Biochemist: The target is the copper-binding protein MbnP-like domain-containing protein from Flexibacter flexilis.

Target sequence: MRFFFSSLGLLIVFLANAQDVTKLKIIPKFKTDKLVLHKTYCIGKDSLTITNLKFYITDLQYFKNDSLVGSSSKKAYLIDAFETISQEIIESKLFDFNKIKFKLGIDSLTNVAGVLDGNLDPIHGMYWTWQSGYINFKLEGIADNCPARNHKFYWHIGGYLEPFYAMREIELNCNARNSAEIFIQIDQLFTLIDVSKIYQVMSPSEKSVQIANQFPEIFKMTQE

Starting minibinder: SVDEIFAKFSPEDQERLYAIYDRLKAAGKITEDHLDYLAEIIYETDGNADEALEFLKYIEKNQ

Co-folded model of the target and the binder:
Amino acid sequence: MRFFFSSLGLLIVFLANAQDVTKLKIIPKFKTDKLVLHKTYCIGKDSLTITNLKFYITDLQYFKNDSLVGSSSKKAYLIDAFETISQEIIESKLFDFNKIKFKLGIDSLTNVAGVLDGNLDPIHGMYWTWQSGYINFKLEGIADNCPARNHKFYWHIGGYLEPFYAMREIELNCNARNSAEIFIQIDQLFTLIDVSKIYQVMSPSEKSVQIANQFPEIFKMTQE
Amino acid sequence: SVDEIFAKFSPEDQERLYAIYDRLKAAGKITEDHLDYLAEIIYETDGNADEALEFLKYIEKNQ
């Protein structure tokens, strides 16, 4: 009898807290599975291991039938595949939406403002120098078809000055809802970009733009 | 130092790197942050001279 009362009390508290605000969960994926860092995956006959994934989501907005219904409580979110807490965005309000828009990366104006704090603090390892600015998307690992020593690849994707502008806008449609899971399909990125040819990208370049152009293709919202 | 950073490259690659570095240094455009990141590129890429050159070229172009 004591155990049943304790369990009921915990359930009531959790249900009340879970229903008050909009929540988005940003889930890195590899095929049908959640991405596991340091796990070796196969794409065709080639092997791939992801060792680091970080990226910025900025200017997150919620729409209902093309009308803006709310903006995110924070300007910038640093999503880190190592840090599960970073993958949950919790708003201050409950929104009813059927579309979201956000930027993958940091816009020109924020980059020109220079080094900032909070999620934009350089201590997170997502800032280059003044001229190059923020790293919008960092993906590192080992691919057996990568020709670099030890098969290591580094995709540090950023740049806020033309012709190598790397921020991309993402738009996702869904049935009306109050919370969502958003998948970023890392496996799909490696079918779109050949890591045997583009494998070390450490500053803004044509290679950065080629990779950034694929970002709208790899985000998916769950249908439920 | 930059000499320690460039030491692992071939003589040909060192010539390419110093050519750009010396122009930037003479112009007062190289900071400690640039040297730190240049060292990071070289460490992470195990001596990829082309990536180090891309970084220096980008800094020079965007002055």

Structural biologist: All the structures and outcomes here are computed predictions, untested by experiment.

Biochemist: Does changing the binder's Y to N at position 37 and D to Y at position 46 improve binding?

Structural biologist: No, predicted binding declines, so the starting design remains the reference, our best so far. Its Y37, on helix 3, packs against and hydrogen-bonds to the target's W128 and M202, while its loop residue D46 forms a salt bridge with target R149. The variant cannot be placed reliably, but losing either the ring or the charge could be costly.

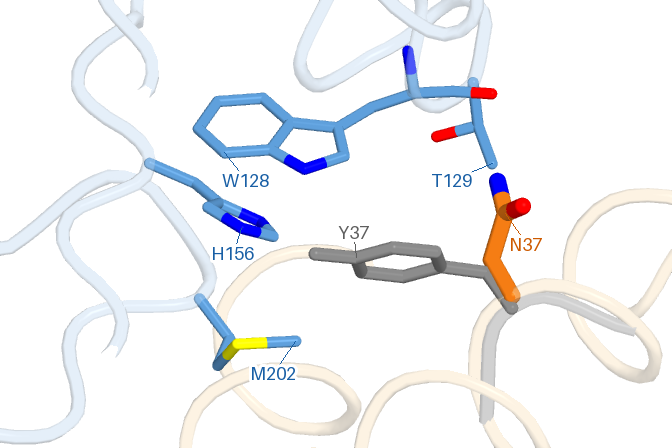
Y to N at position 37, overlaid on the reference pose, with the old side chain gray, the new orange, and target W128, T129, H156 and M202 blue. The close-ups each come from a single predicted structure, whose polar contacts are dashed; some don't hold up in repeat predictions, and the text doesn't count them.

Biochemist: How do D to Y at position 46 and N to H at position 48 change affinity?

Structural biologist: They are predicted to lower it. The charge that pairs with target R149 goes again, along with the asparagine that hydrogen-bonds to target Q200. The new contacts are uncertain. Both designs so far suggest that binder D46 matters, though neither isolates it.

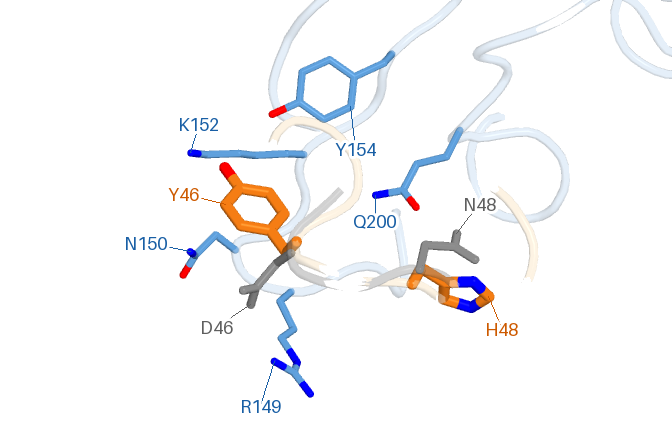
D to Y at position 46 and N to H at position 48, overlaid on the reference pose near target R149 and Q200.

Biochemist: Is Y to H at position 37 with F to N at position 55 worth pursuing?

Structural biologist: Yes, it is predicted to bind better and becomes the reference. Histidine keeps tyrosine's hydrogen bonds to target W128 and the M202 backbone, and packs against W128 and S203. On helix 4, asparagine keeps phenylalanine's contact with target S203 but gives up T129. Binder H34 and I41 also lose contacts, so the contacts alone don't explain the gain.

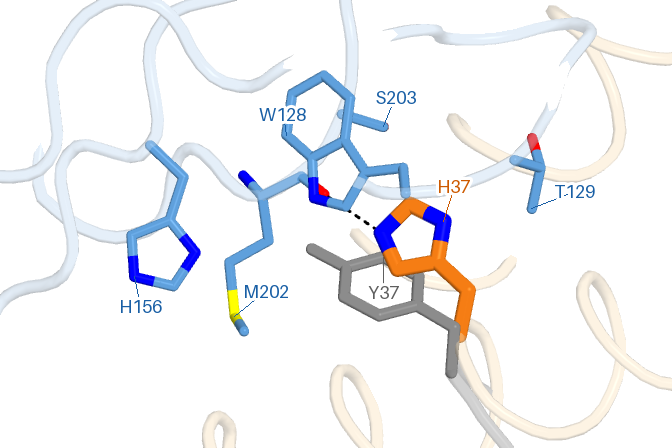
Y to H at position 37, beside target W128, M202 and S203.

Biochemist: With E to H at position 54 and N to L at position 62, does the binder lose or gain affinity?

Structural biologist: It gains predicted affinity, and both substitutions join the reference. Binder E54 only grazes target S205 and K207, whereas histidine rests against S205 and hydrogen-bonds to the P204 backbone. Position 62 shifts from target L161 to Q131, and binder N55 now hydrogen-bonds to target S203. The new bonds may anchor helix 4 more firmly.

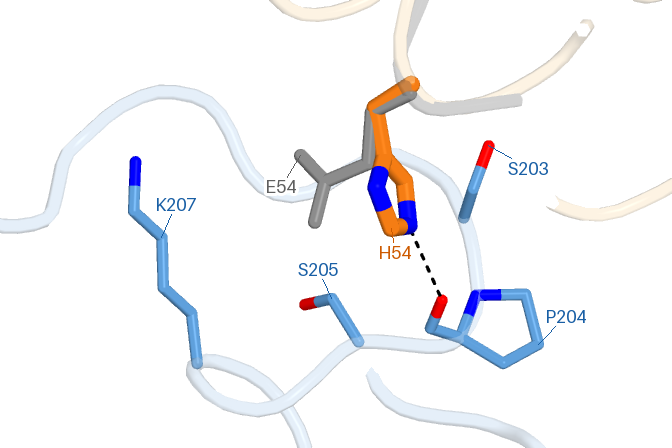
E to H at position 54, beside target P204, S205 and K207.

Biochemist: What do E to K at position 51 and N to K at position 55 do to affinity?

Structural biologist: They lower it sharply in the prediction. In the reference, E51 lies against target Q200 and N55 bonds to target S203. No dependable pose emerges, but two long, positive side chains may be unwelcome beside a stretch of target that includes K207.

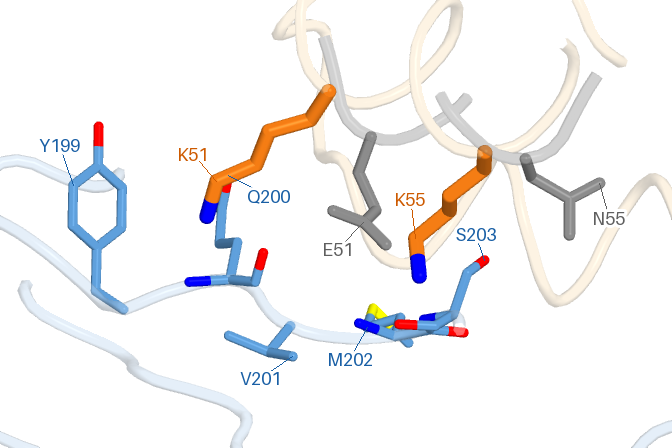
E to K at position 51 and N to K at position 55, overlaid on the reference pose near target Q200 and S203.

Biochemist: Should E to R at position 40 with E to Y at position 51 keep, gain or lose binding?

Structural biologist: It is expected to lose a great deal. Binder E40 and E51 pack against target M202 and Q200, respectively. Their bulkier replacements may fit poorly, though the modelled complex is too uncertain to show that.

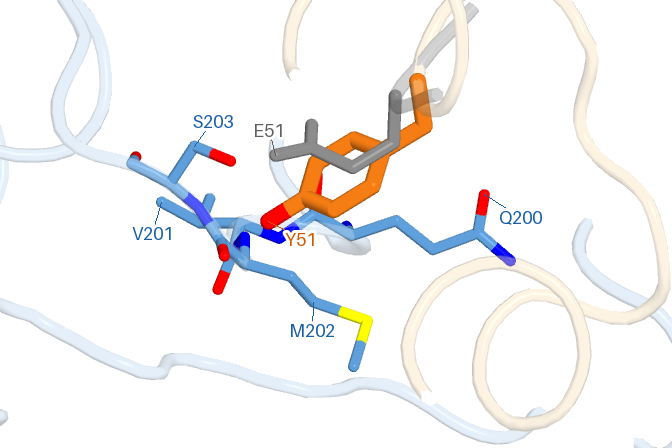
E to Y at position 51, overlaid on the reference pose near target Q200 and M202.

Biochemist: Do E to Q at position 44 and Y to W at position 58 improve on the reference?

Structural biologist: No, predicted binding declines steeply, with no trustworthy pose. Binder E44 hydrogen-bonds to target Y154, and binder Y58 sits against target F164 and P204. Tryptophan might be too large there, but its effect cannot be separated from glutamine's.

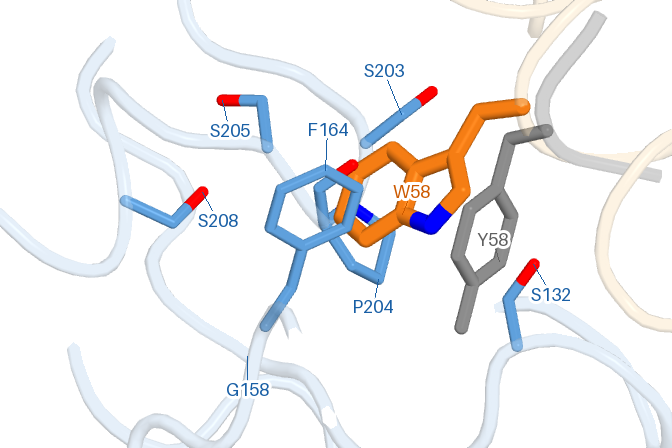
Y to W at position 58, overlaid on the reference pose near target F164 and P204.

Biochemist: How do E to K at position 40 and L to A at position 62 change affinity?

Structural biologist: They lower the computed affinity. Lysine still meets target M202 and alanine still meets target Q131, so the contacts offer no clear explanation. Alanine may bury less surface, or the charge reversal may be unfavorable.

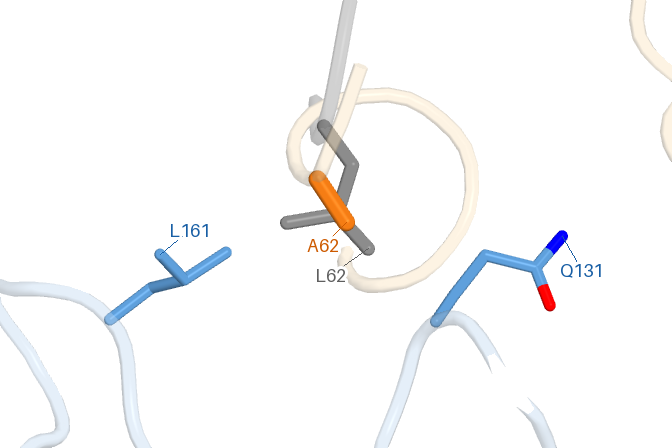
L to A at position 62, beside target Q131 and L161.

Biochemist: Is I to F at position 41 with L to F at position 62 worth pursuing?

Structural biologist: No, it is predicted to bind far worse. In the reference, I41 touches target M202 and L62 touches target Q131. Phenylalanine is also hydrophobic, but its rigid ring may crowd either site. Where the rings would settle is unclear.

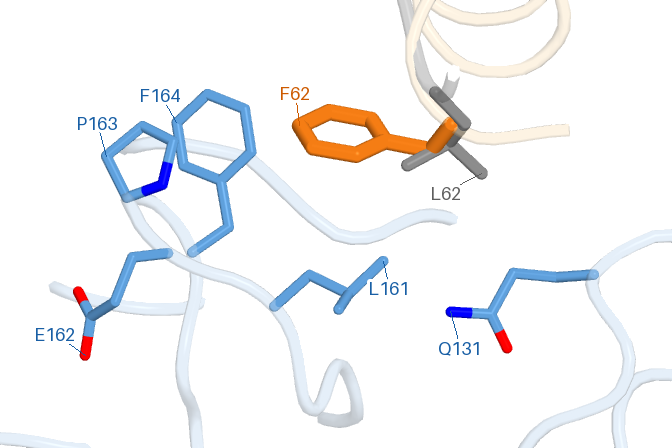
L to F at position 62, beside target Q131, L161 and F164.

Biochemist: With E to V at position 40 and E to I at position 44, is affinity lost or gained?

Structural biologist: Much of the predicted affinity is lost, and the binder has no reliable placement. Both glutamates pack against target M202, and E44 also hydrogen-bonds to target Y154. Isoleucine cannot make that side-chain bond, and two beta-branched residues may also destabilize helix 3.

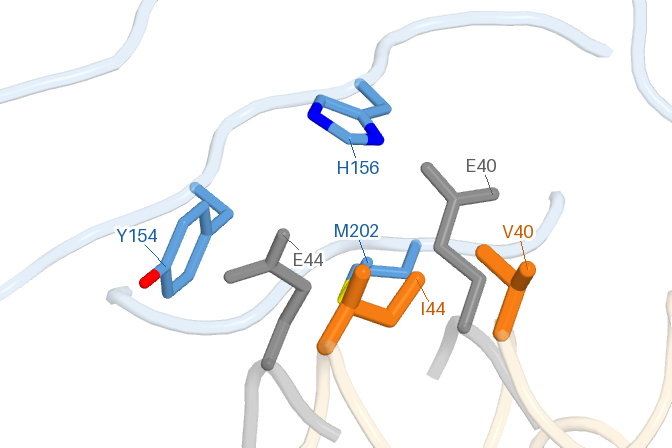
E to V at position 40 and E to I at position 44, overlaid on the reference pose near target Y154 and M202.

Biochemist: What do H to N at position 34 and E to V at position 51 do to affinity?

Structural biologist: They greatly lower the modelled affinity, leaving the new contacts unresolved. Binder H34 only brushes target T129, while binder E51 packs against target Q200. Designs with lysine, tyrosine or valine at 51 all fare much worse, which suggests glutamate matters, although each carries a second substitution.

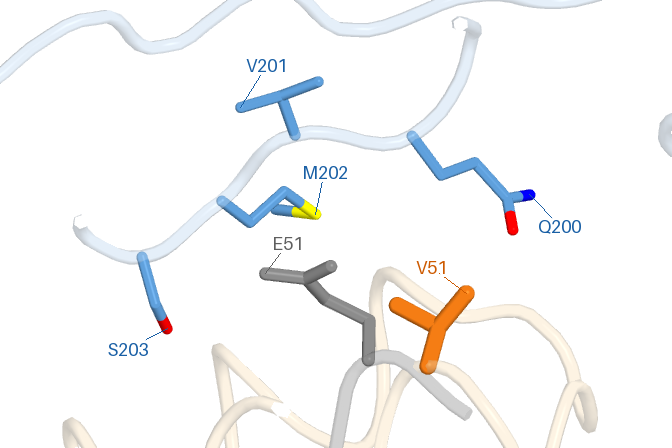
E to V at position 51, overlaid on the reference pose near target Q200 and M202.

Biochemist: Should E to D at position 44 with L to I at position 62 keep, gain or lose binding?

Structural biologist: A large loss is expected, although both substitutions are conservative. Aspartate may be too short to reach target Y154 as glutamate does, and isoleucine presents a different shape to target Q131. Without a credible pose, both explanations are inferences.

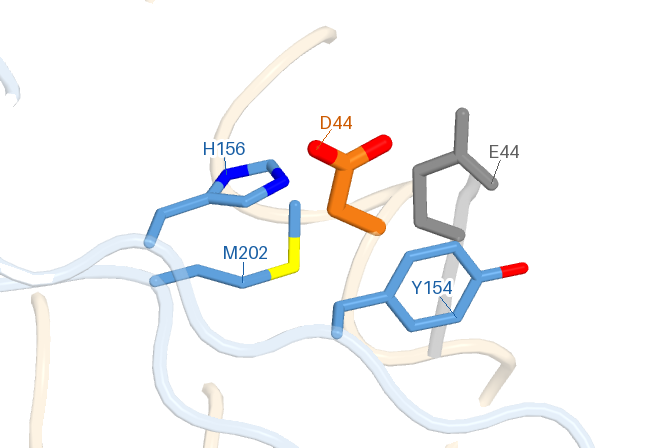
E to D at position 44, overlaid on the reference pose near target Y154 and M202.

Biochemist: Do E to Q at position 44 and N to L at position 55 improve binding?

Structural biologist: No, predicted binding declines. Glutamine retains the packing against target Y154 and M202, but the hydrogen bond to Y154 now comes from its backbone. Leucine touches target S203 without asparagine's hydrogen bond. The missing side-chain bonds may outweigh new contacts made by binder D33, H34 and H37.

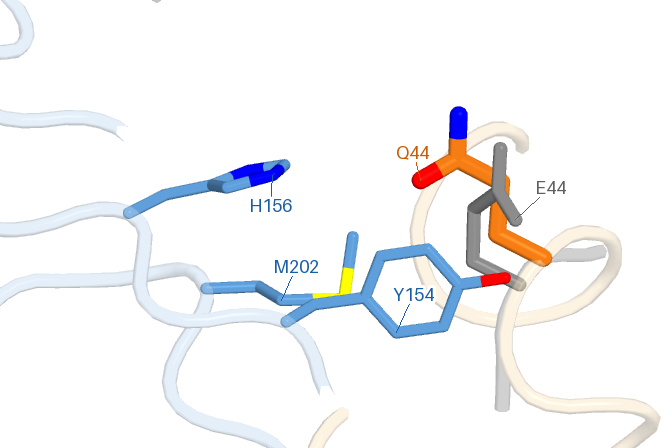
E to Q at position 44, beside target Y154, H156 and M202.

Biochemist: How do D to F at position 33 and D to S at position 46 change affinity?

Structural biologist: They are predicted to lower it greatly. Binder D33 hardly reaches target T129, whereas phenylalanine packs against both Y127 and T129. Serine still touches target R149 but loses the salt bridge. That loss is a plausible cause, consistent with both designs carrying tyrosine at 46.

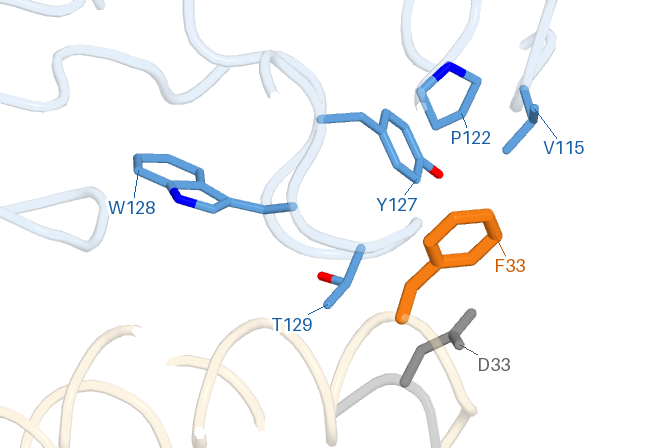
D to F at position 33, beside target Y127, W128 and T129.

Biochemist: Is D to A at position 33 with E to R at position 44 worth pursuing?

Structural biologist: Yes, it is predicted to bind better and becomes the reference. Arginine keeps the packing against target Y154 and M202, and trades the Y154 hydrogen bond for a salt bridge with target E140. Alanine only skims target W128 and T129, while binder L62 adds contact with target L161. The salt bridge is the likeliest explanation, though alanine could help by favoring the helix.

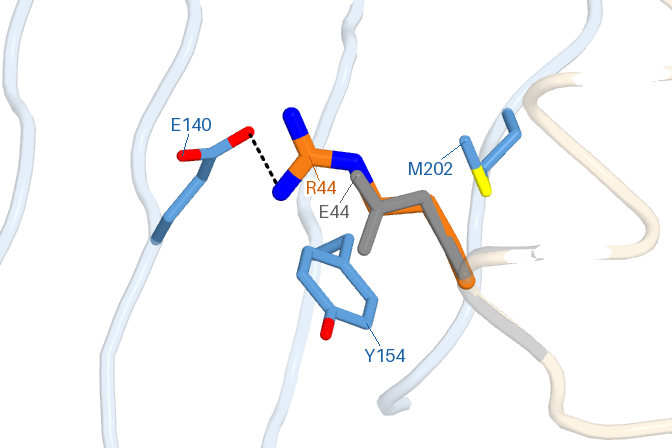
E to R at position 44, beside target E140, Y154 and M202.

Biochemist: With N to H at position 55 and K to L at position 61, does the binder lose or gain affinity?

Structural biologist: It loses predicted affinity. Leucine reaches target F164, where lysine has no lasting contact, but histidine scarcely meets target S203 and loses the hydrogen bond. Binder H54 also loses its bond to target P204. The added packing apparently fails to compensate.

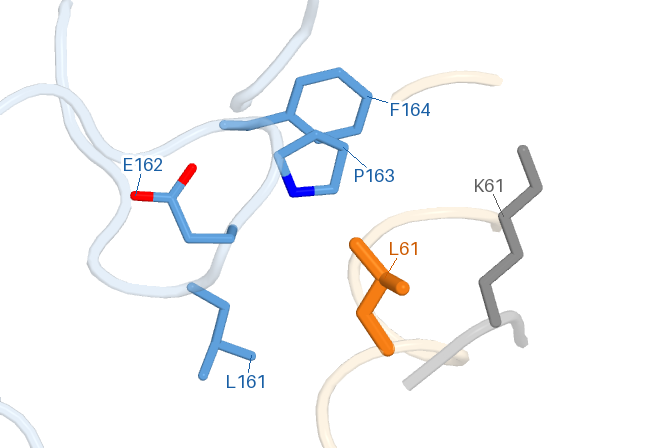
K to L at position 61, beside target L161 and F164.

Biochemist: What do H to N at position 37 and I to V at position 59 do to affinity?

Structural biologist: They lower predicted affinity sharply, and the binder shifts. Position 37 leaves target W128 and M202, position 59 leaves target Q131, and both settle against target W130. Binder E51 and L62 also lose contacts. Both designs with asparagine at 37 fare worse, suggesting that a ring there helps seat the binder.

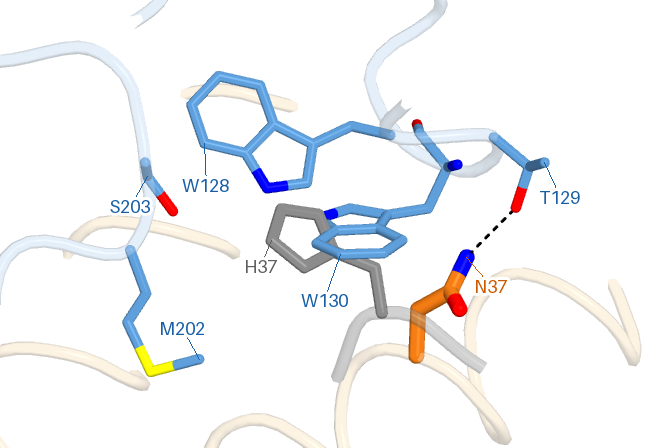
H to N at position 37, beside target W128, W130 and M202.

Biochemist: Which design is best overall?

Structural biologist: The one that introduces A33 and R44, carrying forward H37, H54, N55 and L62. It is predicted to bind far better than the start, with a confidently modelled interface.

Final sequence: SVDEIFAKFSPEDQERLYAIYDRLKAAGKITEAHLDHLAEIIYRTDGNADEALHNLKYIEKLQ

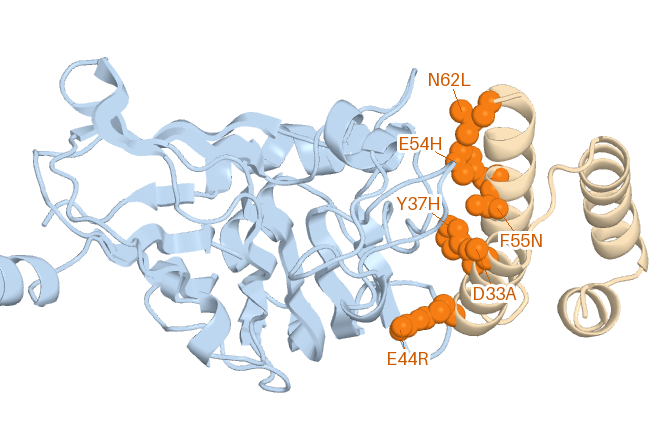
The final complex, with the target pale blue, the binder pale orange and side chains that differ from the start as orange spheres.

Biochemist: What does this target want from a binder?

Structural biologist: The predictions favor helices 3 and 4 gripping the target loop from Q200 to S205. On helix 3, they favor a hydrogen-bonding ring at 37 for target W128 and the M202 backbone, and arginine at 44 to lie against target Y154 and reach E140. Binder E40 and I41 pack around target M202, binder T45 and E51 meet target Q200, and an acidic residue at 46 pairs with target R149.

Along helix 4, they favor polar H54 and N55, bonding to the target's P204 backbone and S203. Beyond these come aromatic Y58 against target F164 and P204, and aliphatic I59 and L62 against target Q131, with the leucine also reaching target L161.

Because the substitutions come in pairs, individual preferences remain inferences. The predictions argue against removing the ring at 37 or the acids at 46 and 51, shortening 44, enlarging 41, 58 or 62, and trading the hydrogen bonds at 54 and 55 for more hydrophobic contact.